Side-chain changes in a nanobody designed against a putative zinc ribbon protein

The target was a putative zinc ribbon protein from Sinobacterium caligoides.

Target sequence: MTVGADMDKKSKNKLRKKAAAAELRKNIEPMDKVNWSDSSKNSYAYESPVRNAYIDSAYRCTKCHQVAVFSAKAQKYTYEVKKSYICQYRTLCPECYYSLKNLVNMVNGFEELWAKENESTKHTAPYIIEWLDALQQFPKYGKKANQAIINMLNNHISKNS

Starting nanobody, numbered sequentially: QVQLVESGGGLVQAGGSLRLSCAASGSFSSIRVMGWYRQAPGKERELVAAISSGGNTGYADSVKGRFTISRDNAKNTVYLQMNSLKPEDTAVYYCNFRDSYRGSDGFIVEDYWGKGTPVTVSS

Backbone model:
């Protein structure tokens, strides 16, 4: 017996309803609040009798301004496994978050180079403008850069000093 | 493997102008800084000008106000406009492309250098 092309209308409607129900379950995850962090257990959300599920949450990325989704599954992992505080909001989409991590790694690398350089090469080192460039990107991610370092680097750049 | 092609050097009289260009081709992850260095006979190679991908620039004091660096990111090309040239600007000029990134073994800086283009400024 083969299944497929000759399915009747009643059978097709059943498959459609099953697919719709499965799709809805992808957007919802039950809260197991006993797994929350201690700080989350002190929140009003812990005591709420009606907040018992994570539901996909849309937000706008601070950096790229695109709409992103904090999925119900990602929320469950974040608050119950990673133990993040339940009122902590996402501000960056995953792509921009990874870009920020790379930016931080770059800044750390420039600090390592600065520590190794002798005084004569520090004044003319080309990484200084690259370092300043990286620090100037932080506000686009909603983050603060170290202003003392920015001021120091500007004093070394001939165009701005 | 990165290849750098420099052009625009030569002989010029004092007060004259030259425009150097350097284009990068080949396989590279990212070019974060492009720049020009120069080396006169008997002297150490010195930075002349550099420009970041974000447009920040730096100049040696001896060329500030006379030289202008620019880049075309689409062509991976850096330019140096040299005006009001002086005999002390005589040197071999080298372009530099710098690619910095965090690799599996730590922070990596890869410098690429051109072969140099001679500039002679006669009085």
């Amino acid at each position: 017996m083969t299944v497929g092309a000759d399915m009747d209308k009643k059978s097709k409607n059943k498959l459609r309803k099953k697919a719709a129900a499965a799709e809805l379950r992808k957007n919802i995850e039950p809260m197991d609040k006993v797994n929350w962090s201690d700080s989350s257990k002190n929140s009003y959300a812990y005591e709420s009798p009606v907040r018992n599920a994570y539901i996909d949450s849309a937000y706008r990325c601070t950096k790229c301004h695109q709409v992103a989704v904090f999925s119900a599954k990602a929320q469950k992992y974040t608050y119950e496994v990673k133990k993040s505080y339940i009122c902590q909001y996402r501000t960056l989409c995953p792509e921009c978050y990874y870009s920020l991590k790379n930016l931080v790694n770059m800044v750390n690398g420039f600090e390592e180079l600065w520590a190794k350089e002798n005084e004569s090469t520090k004044h003319t080192a080309p990484y200084i403008i690259e370092w300043l460039d990286a620090l100037q990107q932080f506000p686009k991610y909603g983050k603060k850069a170290n202003q003392a370092i920015i001021n120091m680097l500007n004093n070394h750049i001939s165009k701005n000093s | 493997q990165v290849q750098l092609v420099e052009s625009g050097g030569g002989l010029v009289q004092a007060g004259g102008s030259l425009r150097l260009s350097c284009a990068a081709s080949g396989s590279f992850s990212s070019i974060r800084v492009m720049g020009w260095y120069r080396q006169a006979p008997g002297k150490e190679r010195e930075l002349v000008a550099a420009i970041s991908s974000g447009g920040n620039t730096g100049y040696a004091d001896s060329v500030k106000g006379r030289f202008t660096i620019s880049r075309d990111n689409a062509k991976n090309t850096v330019y140096l406009q040299m005006n009001s040239l002086k005999p002390e600007d005589t040197a071999v000029y080298y372009c530099n492309f710098r690619d910095s990134y965090r690799g599996s073994d730590g922070f990596i800086v890869e410098d690429y250098w051109g072969k140099g283009t001679p500039v002679t400024v006669s009085s």

All structures and binding effects described here were predicted by computation, and none was measured.

Trial 1 made the binder changes S52T, S100G and Y101V. In CDR2, S52 had rested against target I129 and D133; in CDR3, S100 had hydrogen-bonded to target E130 and Y101 had grazed M106. Computed binding went down sharply, and the parent was kept. No reliable complex was obtained, so crowding by the branched threonine and loss of the E130 bond were only possible causes.

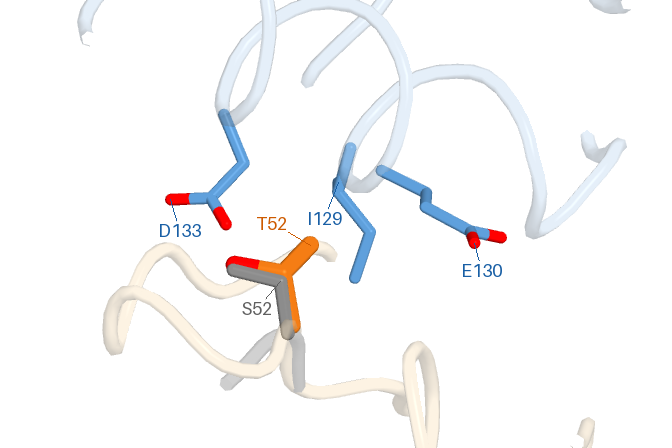
S52T near target I129, E130 and D133, with the old side chain gray, the new one orange and target residues blue. These views use one predicted model apiece and draw its polar contacts as dashes; the text goes by what most predictions agree on, which may be fewer bonds.

Trial 2 combined G54A, G58R and R98K. The G54 backbone had bonded to target D133, G58 had brushed target I129 and I157, and R98 had lightly touched target P126, Y127 and E130. Predicted affinity was essentially unchanged, and the parent stayed. A54 kept its bond, while R58 lay against target T124 and bonded to the H123 and A125 backbones. These added contacts brought no net gain, for unclear reasons.

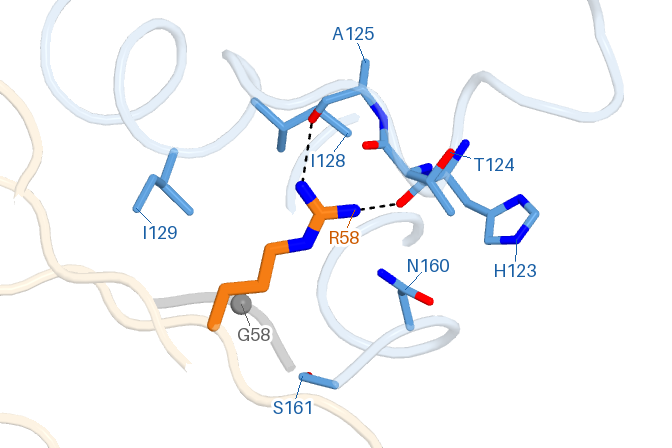
G58R beside target H123, T124 and A125.

Trial 3 introduced T57N, G58M and F107R. T57 and G58 had only skimmed target I129 and I157, whereas F107 had covered target M106, G109, F110 and L113. Predicted affinity was higher, and this variant became the parent. M58 settled against target T124, A125 and I129, and binder K64 reached target N160. N57 remained marginal and R107 made no lasting contact, suggesting that methionine's flexible nonpolar chain drove the gain, although no variant isolated it.

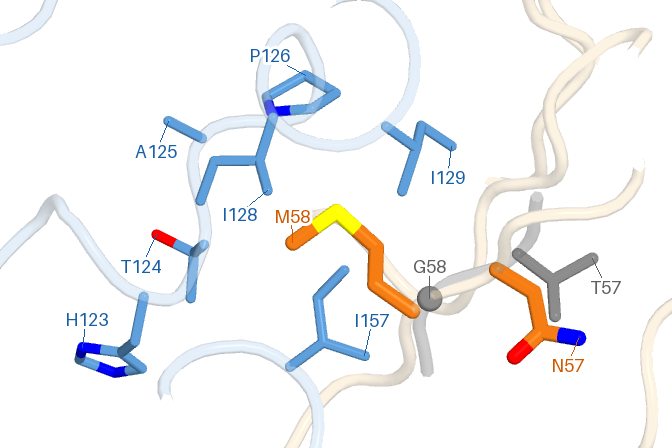
G58M and T57N near target T124, A125, I129 and I157.

In trial 4, the changes were S52D, S100P and Y101R. S52 had hydrogen-bonded to target D133, S100 had bonded to target E130 through both backbone and side chain, and Y101 had leaned on target M106. The variant was dropped with much lower predicted affinity. It could not be placed reliably; plausibly, aspartate repelled D133, and proline could donate neither bond to E130.

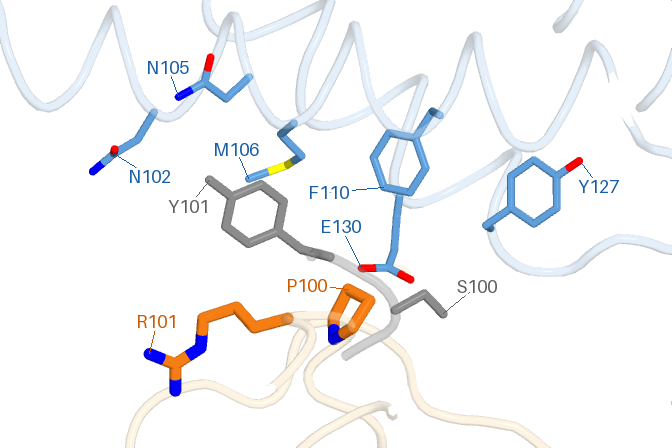
Y101R and S100P near target M106 and E130.

Trial 5 tested S52D, N57T and M58E. S52 had contacted target I129 and D133, N57 had grazed target I129 and I157, and M58 had covered target T124, A125 and I129. Computed binding went far down, leaving the parent in place. No dependable structure emerged, but carboxylates seemed ill suited both beside an aspartate and on a largely nonpolar patch.

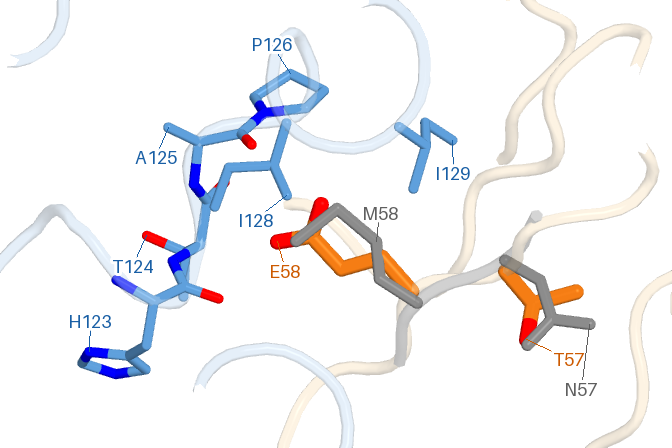
M58E and N57T near target T124, A125 and I129.

Trial 6 brought together R32Y, N56R and Y101V. R32, in CDR1, had lain against target M106 and E130, and Y101 against M106. N56 had touched target I129 and L132 while bonding to D133 and Q136. Predicted affinity was far lower, and the changes were discarded. The binding geometry was uncertain, though a long arginine may have been unable to reproduce the compact amide's bonds.

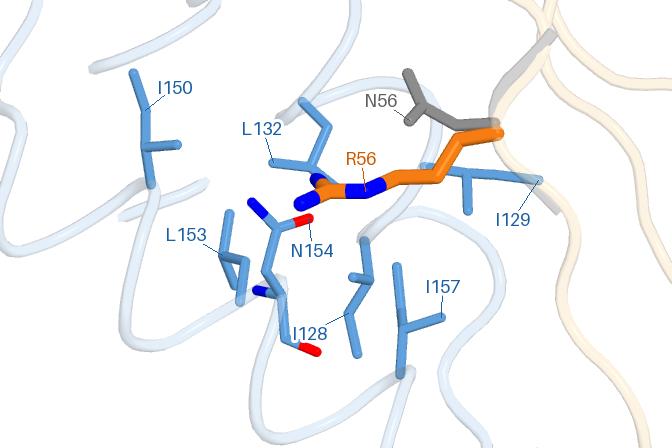
N56R near target I129, L132 and I157.

Trial 7 comprised S52L, G54N and M58I. The S52 side chain and G54 backbone had both bonded to target D133, and M58 had rested on target T124, A125 and I129. Computed binding went down steeply, so the parent remained. No convincing complex formed. Leucine lacks serine's hydroxyl, and added bulk may have kept CDR2 away from the target helix.

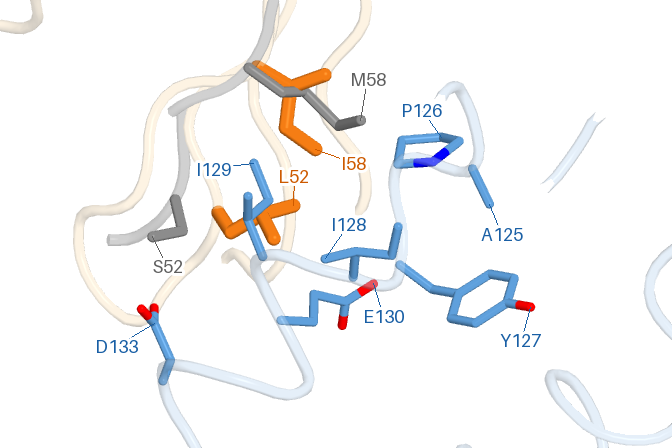
M58I and S52L near target A125, I129 and D133.

Trial 8 made V33S, S53K and Y59F. V33 had sat against target I129 and E130, S53 had bonded to target D133, and Y59 had just reached target N160. Computed binding went up, and all three changes were carried forward. The nanobody shifted: S33 hydrogen-bonded to target E130, K53 held D133 through its backbone, and F59 paired backbones with target S158 while touching K159 and N160. Binder R32 and R98 formed salt bridges with E130, while S100 lost its bond there. Better polar partners for E130 and a grip on the target's tail probably contributed.

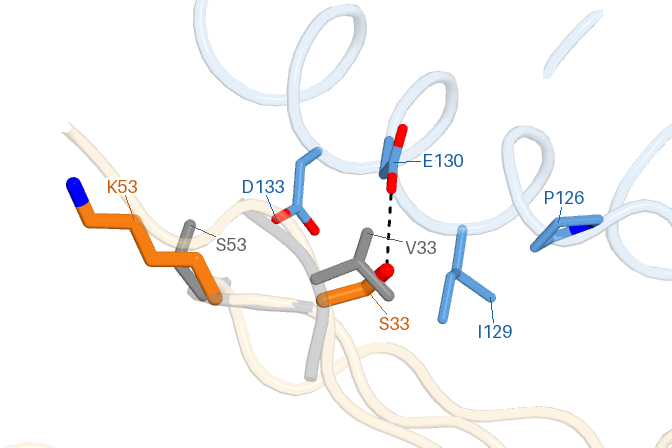
V33S and S53K beside target I129, E130 and D133.

Trial 9 combined R32Y, N56L and D105N. R32 had formed a salt bridge with target E130, N56 had bonded to target D133, Q136 and K159, and binder D105 had touched target N105. Predicted affinity was much lower, and the parent was retained. Without a trustworthy structure the cause stayed open, but tyrosine removed a positive charge and leucine could not replace asparagine's side-chain bonds.

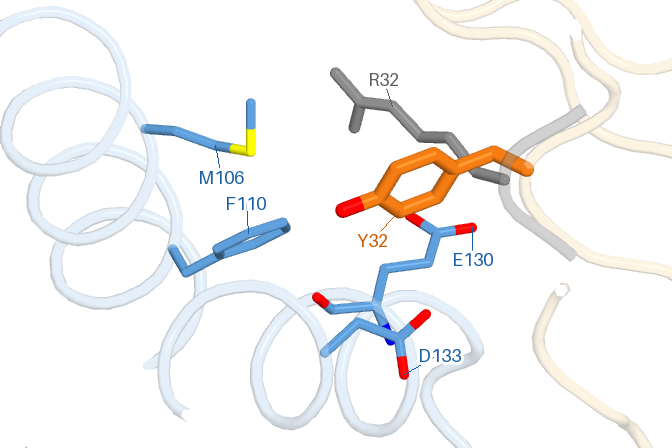
R32Y near target M106, E130 and D133.

For trial 10, the changes were R32F, S52R and F59Y. R32 had paired with target E130, S52 with target D133, and F59 with the target S158 backbone. Computed binding went down greatly, and none was kept. No clear binding mode emerged. Although arginine complements D133 in charge, it may have been too large for the serine's site.

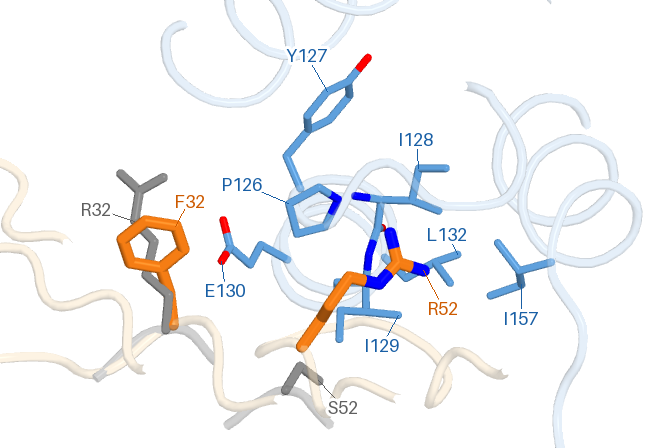
S52R and R32F near target I129, E130 and L132.

Trial 11 introduced Y101V, G106S and V109T, at CDR3 positions that had lacked persistent target contacts. Predicted affinity was higher, making this the parent. S106 nestled against target M106 and F110 and bonded to their backbones. Binder S104 gained contact with target N102 and a backbone bond to M106, and R107 reached target G109, although R32 lost its salt bridge. Because V101 and T109 still made no steady contact, anchoring of the loop by S106 was the likeliest explanation.

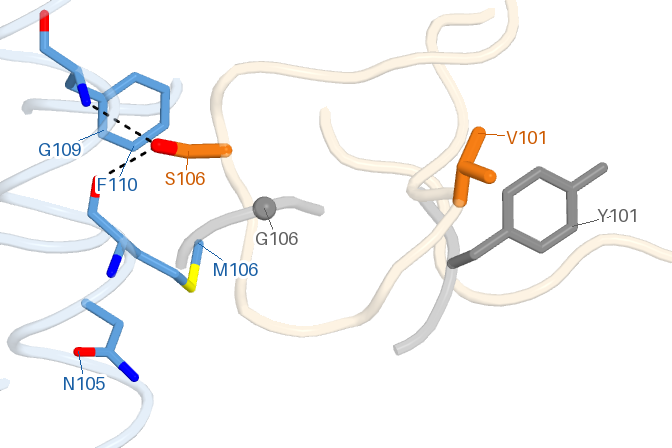
G106S and Y101V near target M106, G109 and F110.

Trial 12 tested S33E, S52R and N56S. S33 had bonded to target E130, S52 to target D133, and N56 to target D133, Q136 and K159. With far lower predicted affinity, the variant was set aside. Its placement was unresolved; repulsion from E130, crowding at binder position 52 and shorter reach at 56 were all plausible.

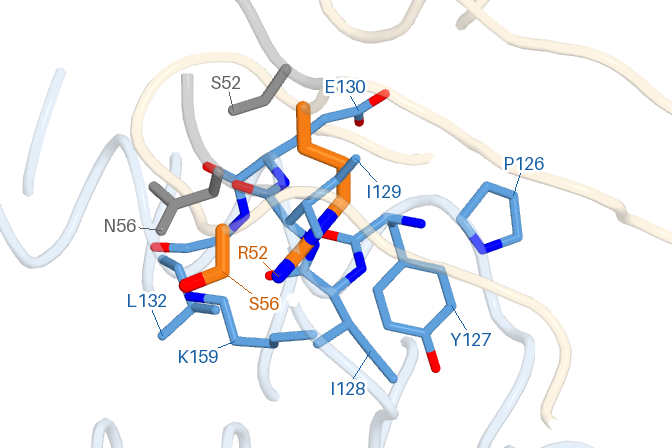
N56S and S52R near target I129, L132 and K159.

Trial 13 comprised F59Y, R98K and R107M. F59 had held target S158 and K159, while R98 and R107 had formed salt bridges with target E130 and E112, respectively. Computed binding went down, and the parent stayed. M107 covered target M106, G109, F110 and L113, but Y59 let go of the tail, K98 scarcely reached E130, and binder S33 lost its bond. These polar losses apparently outweighed the new packing and a restored salt bridge from binder R32.

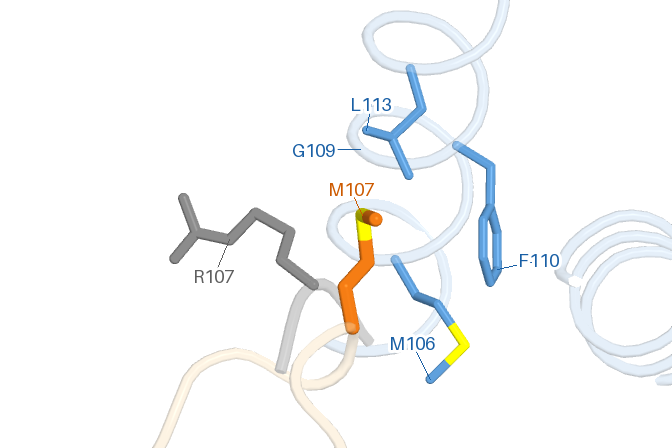
R107M beside target M106, G109, F110 and L113.

Trial 14 restored three starting residues through N57T, M58G and R107F. N57 had bonded to the target N160 backbone, M58 had covered target T124, A125, I129 and I157, and R107 had contacted target G109, E112 and L113. Predicted affinity was lower, and the reversions were not kept. F107 regained its nonpolar patch, but T57 and G58 made only glancing contacts, and binder S104 and S106 lost their bonds to target M106. Both loops probably lost some anchoring.

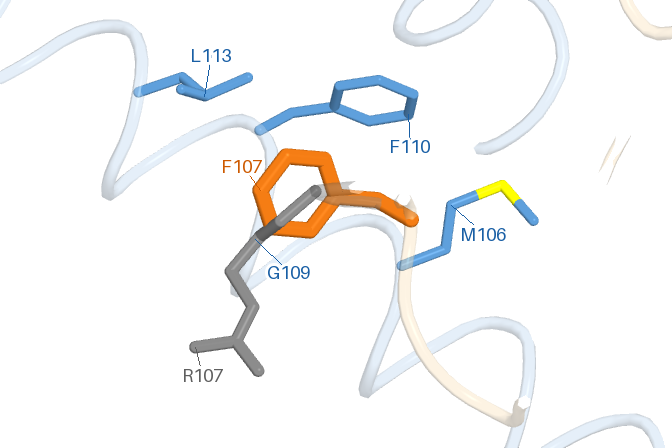
R107F beside target M106, G109, F110 and L113.

Trial 15 made R32K, S52G and M58L. R32 had rested on target E130, S52 had engaged target I129 and D133, and M58 had spanned target T124, A125, I129 and I157. Computed binding went down relative to the parent, which was retained. K32 touched target M106 and E130, G52 lost the D133 bond, and L58 lay on target T124 and I128. CDR3 also lost bonds to M106. Glycine seemed small enough to preserve a defined complex, but lacked serine's hydroxyl.

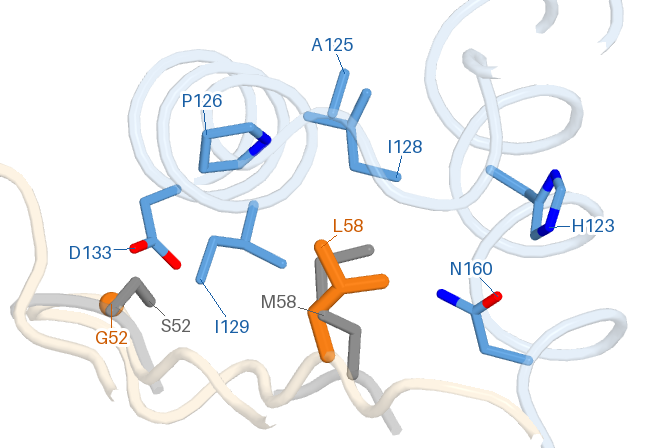
M58L and S52G near target I128, I129 and D133.

Trial 16 combined I51F, S104H and R107W. I51 had grazed target I129, S104 had engaged target N102 and M106, and R107 had paired with target E112. Predicted affinity came out lower, so the parent stood. F51 stayed peripheral, H104 disengaged, and W107 lay elsewhere, on target Y98, S99, N102, L103 and M106. Binder S106 lost its M106 bond, suggesting that the bulky rings rearranged CDR3 at a cost the new contacts did not repay.

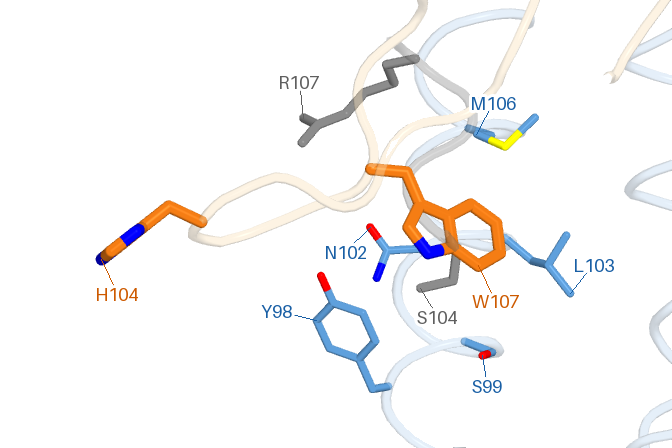
R107W and S104H near target Y98, N102 and M106.

Trial 17 introduced S52R, G54S and S104N. S52 and the G54 backbone had bonded to target D133, and S104 had paired backbones with target M106. Computed binding went down sharply, and the parent was kept. No credible complex was obtained, as with every larger replacement for S52. This pointed to limited space there, although S52 was never changed alone.

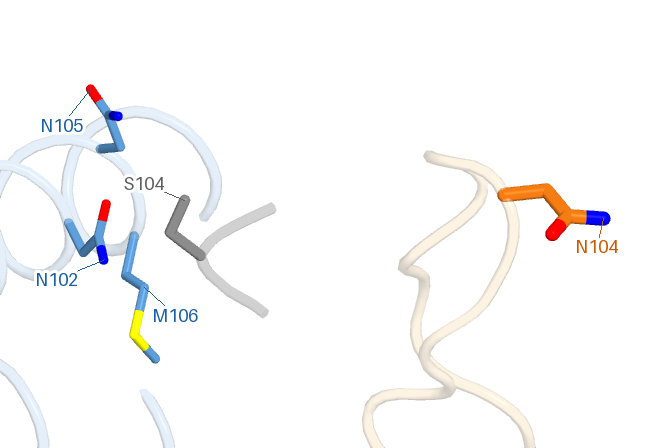
S104N near target N102, N105 and M106.

The best design was that of trial 11, with far higher predicted affinity than the start. It carried V33S, S53K, T57N, G58M, Y59F, Y101V, G106S, F107R and V109T.

Final nanobody: QVQLVESGGGLVQAGGSLRLSCAASGSFSSIRSMGWYRQAPGKERELVAAISKGGNNMFADSVKGRFTISRDNAKNTVYLQMNSLKPEDTAVYYCNFRDSVRGSDSRITEDYWGKGTPVTVSS

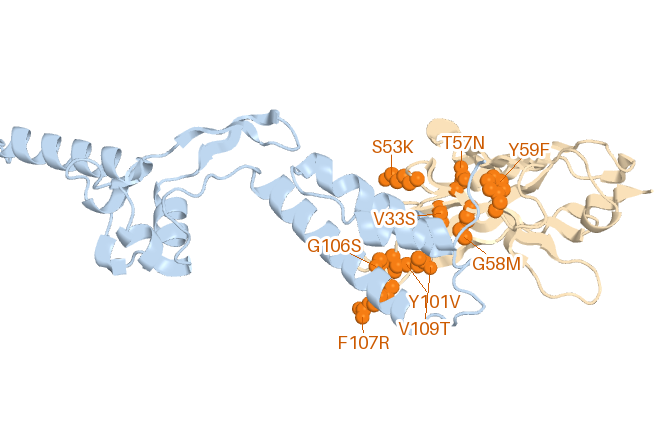
The final complex, with the target pale blue, the binder pale orange and side chains differing from the start as orange spheres.

Overall, the predictions favored small polar binder residues against the target helix bearing I129, E130 and D133: S33 for E130, and S52 and N56 for D133, supported by backbone bonds from positions 53 and 54. They also favored binder R32 and R98 beside E130, methionine at 58 over target A125 and I129, and phenylalanine at 59 along the target's tail. In CDR3, they favored serines at 104 and 106 against target M106, and arginine at 107 near target E112. Since changes always came in groups, each preference was an inference. The substitutions to avoid were those recurring in variants with lower predicted affinity: anything larger than serine at binder position 52, aromatic rings at 32, replacements for N56, acids near target E130 or D133, and nonpolar residues at 107 once its salt bridge had formed.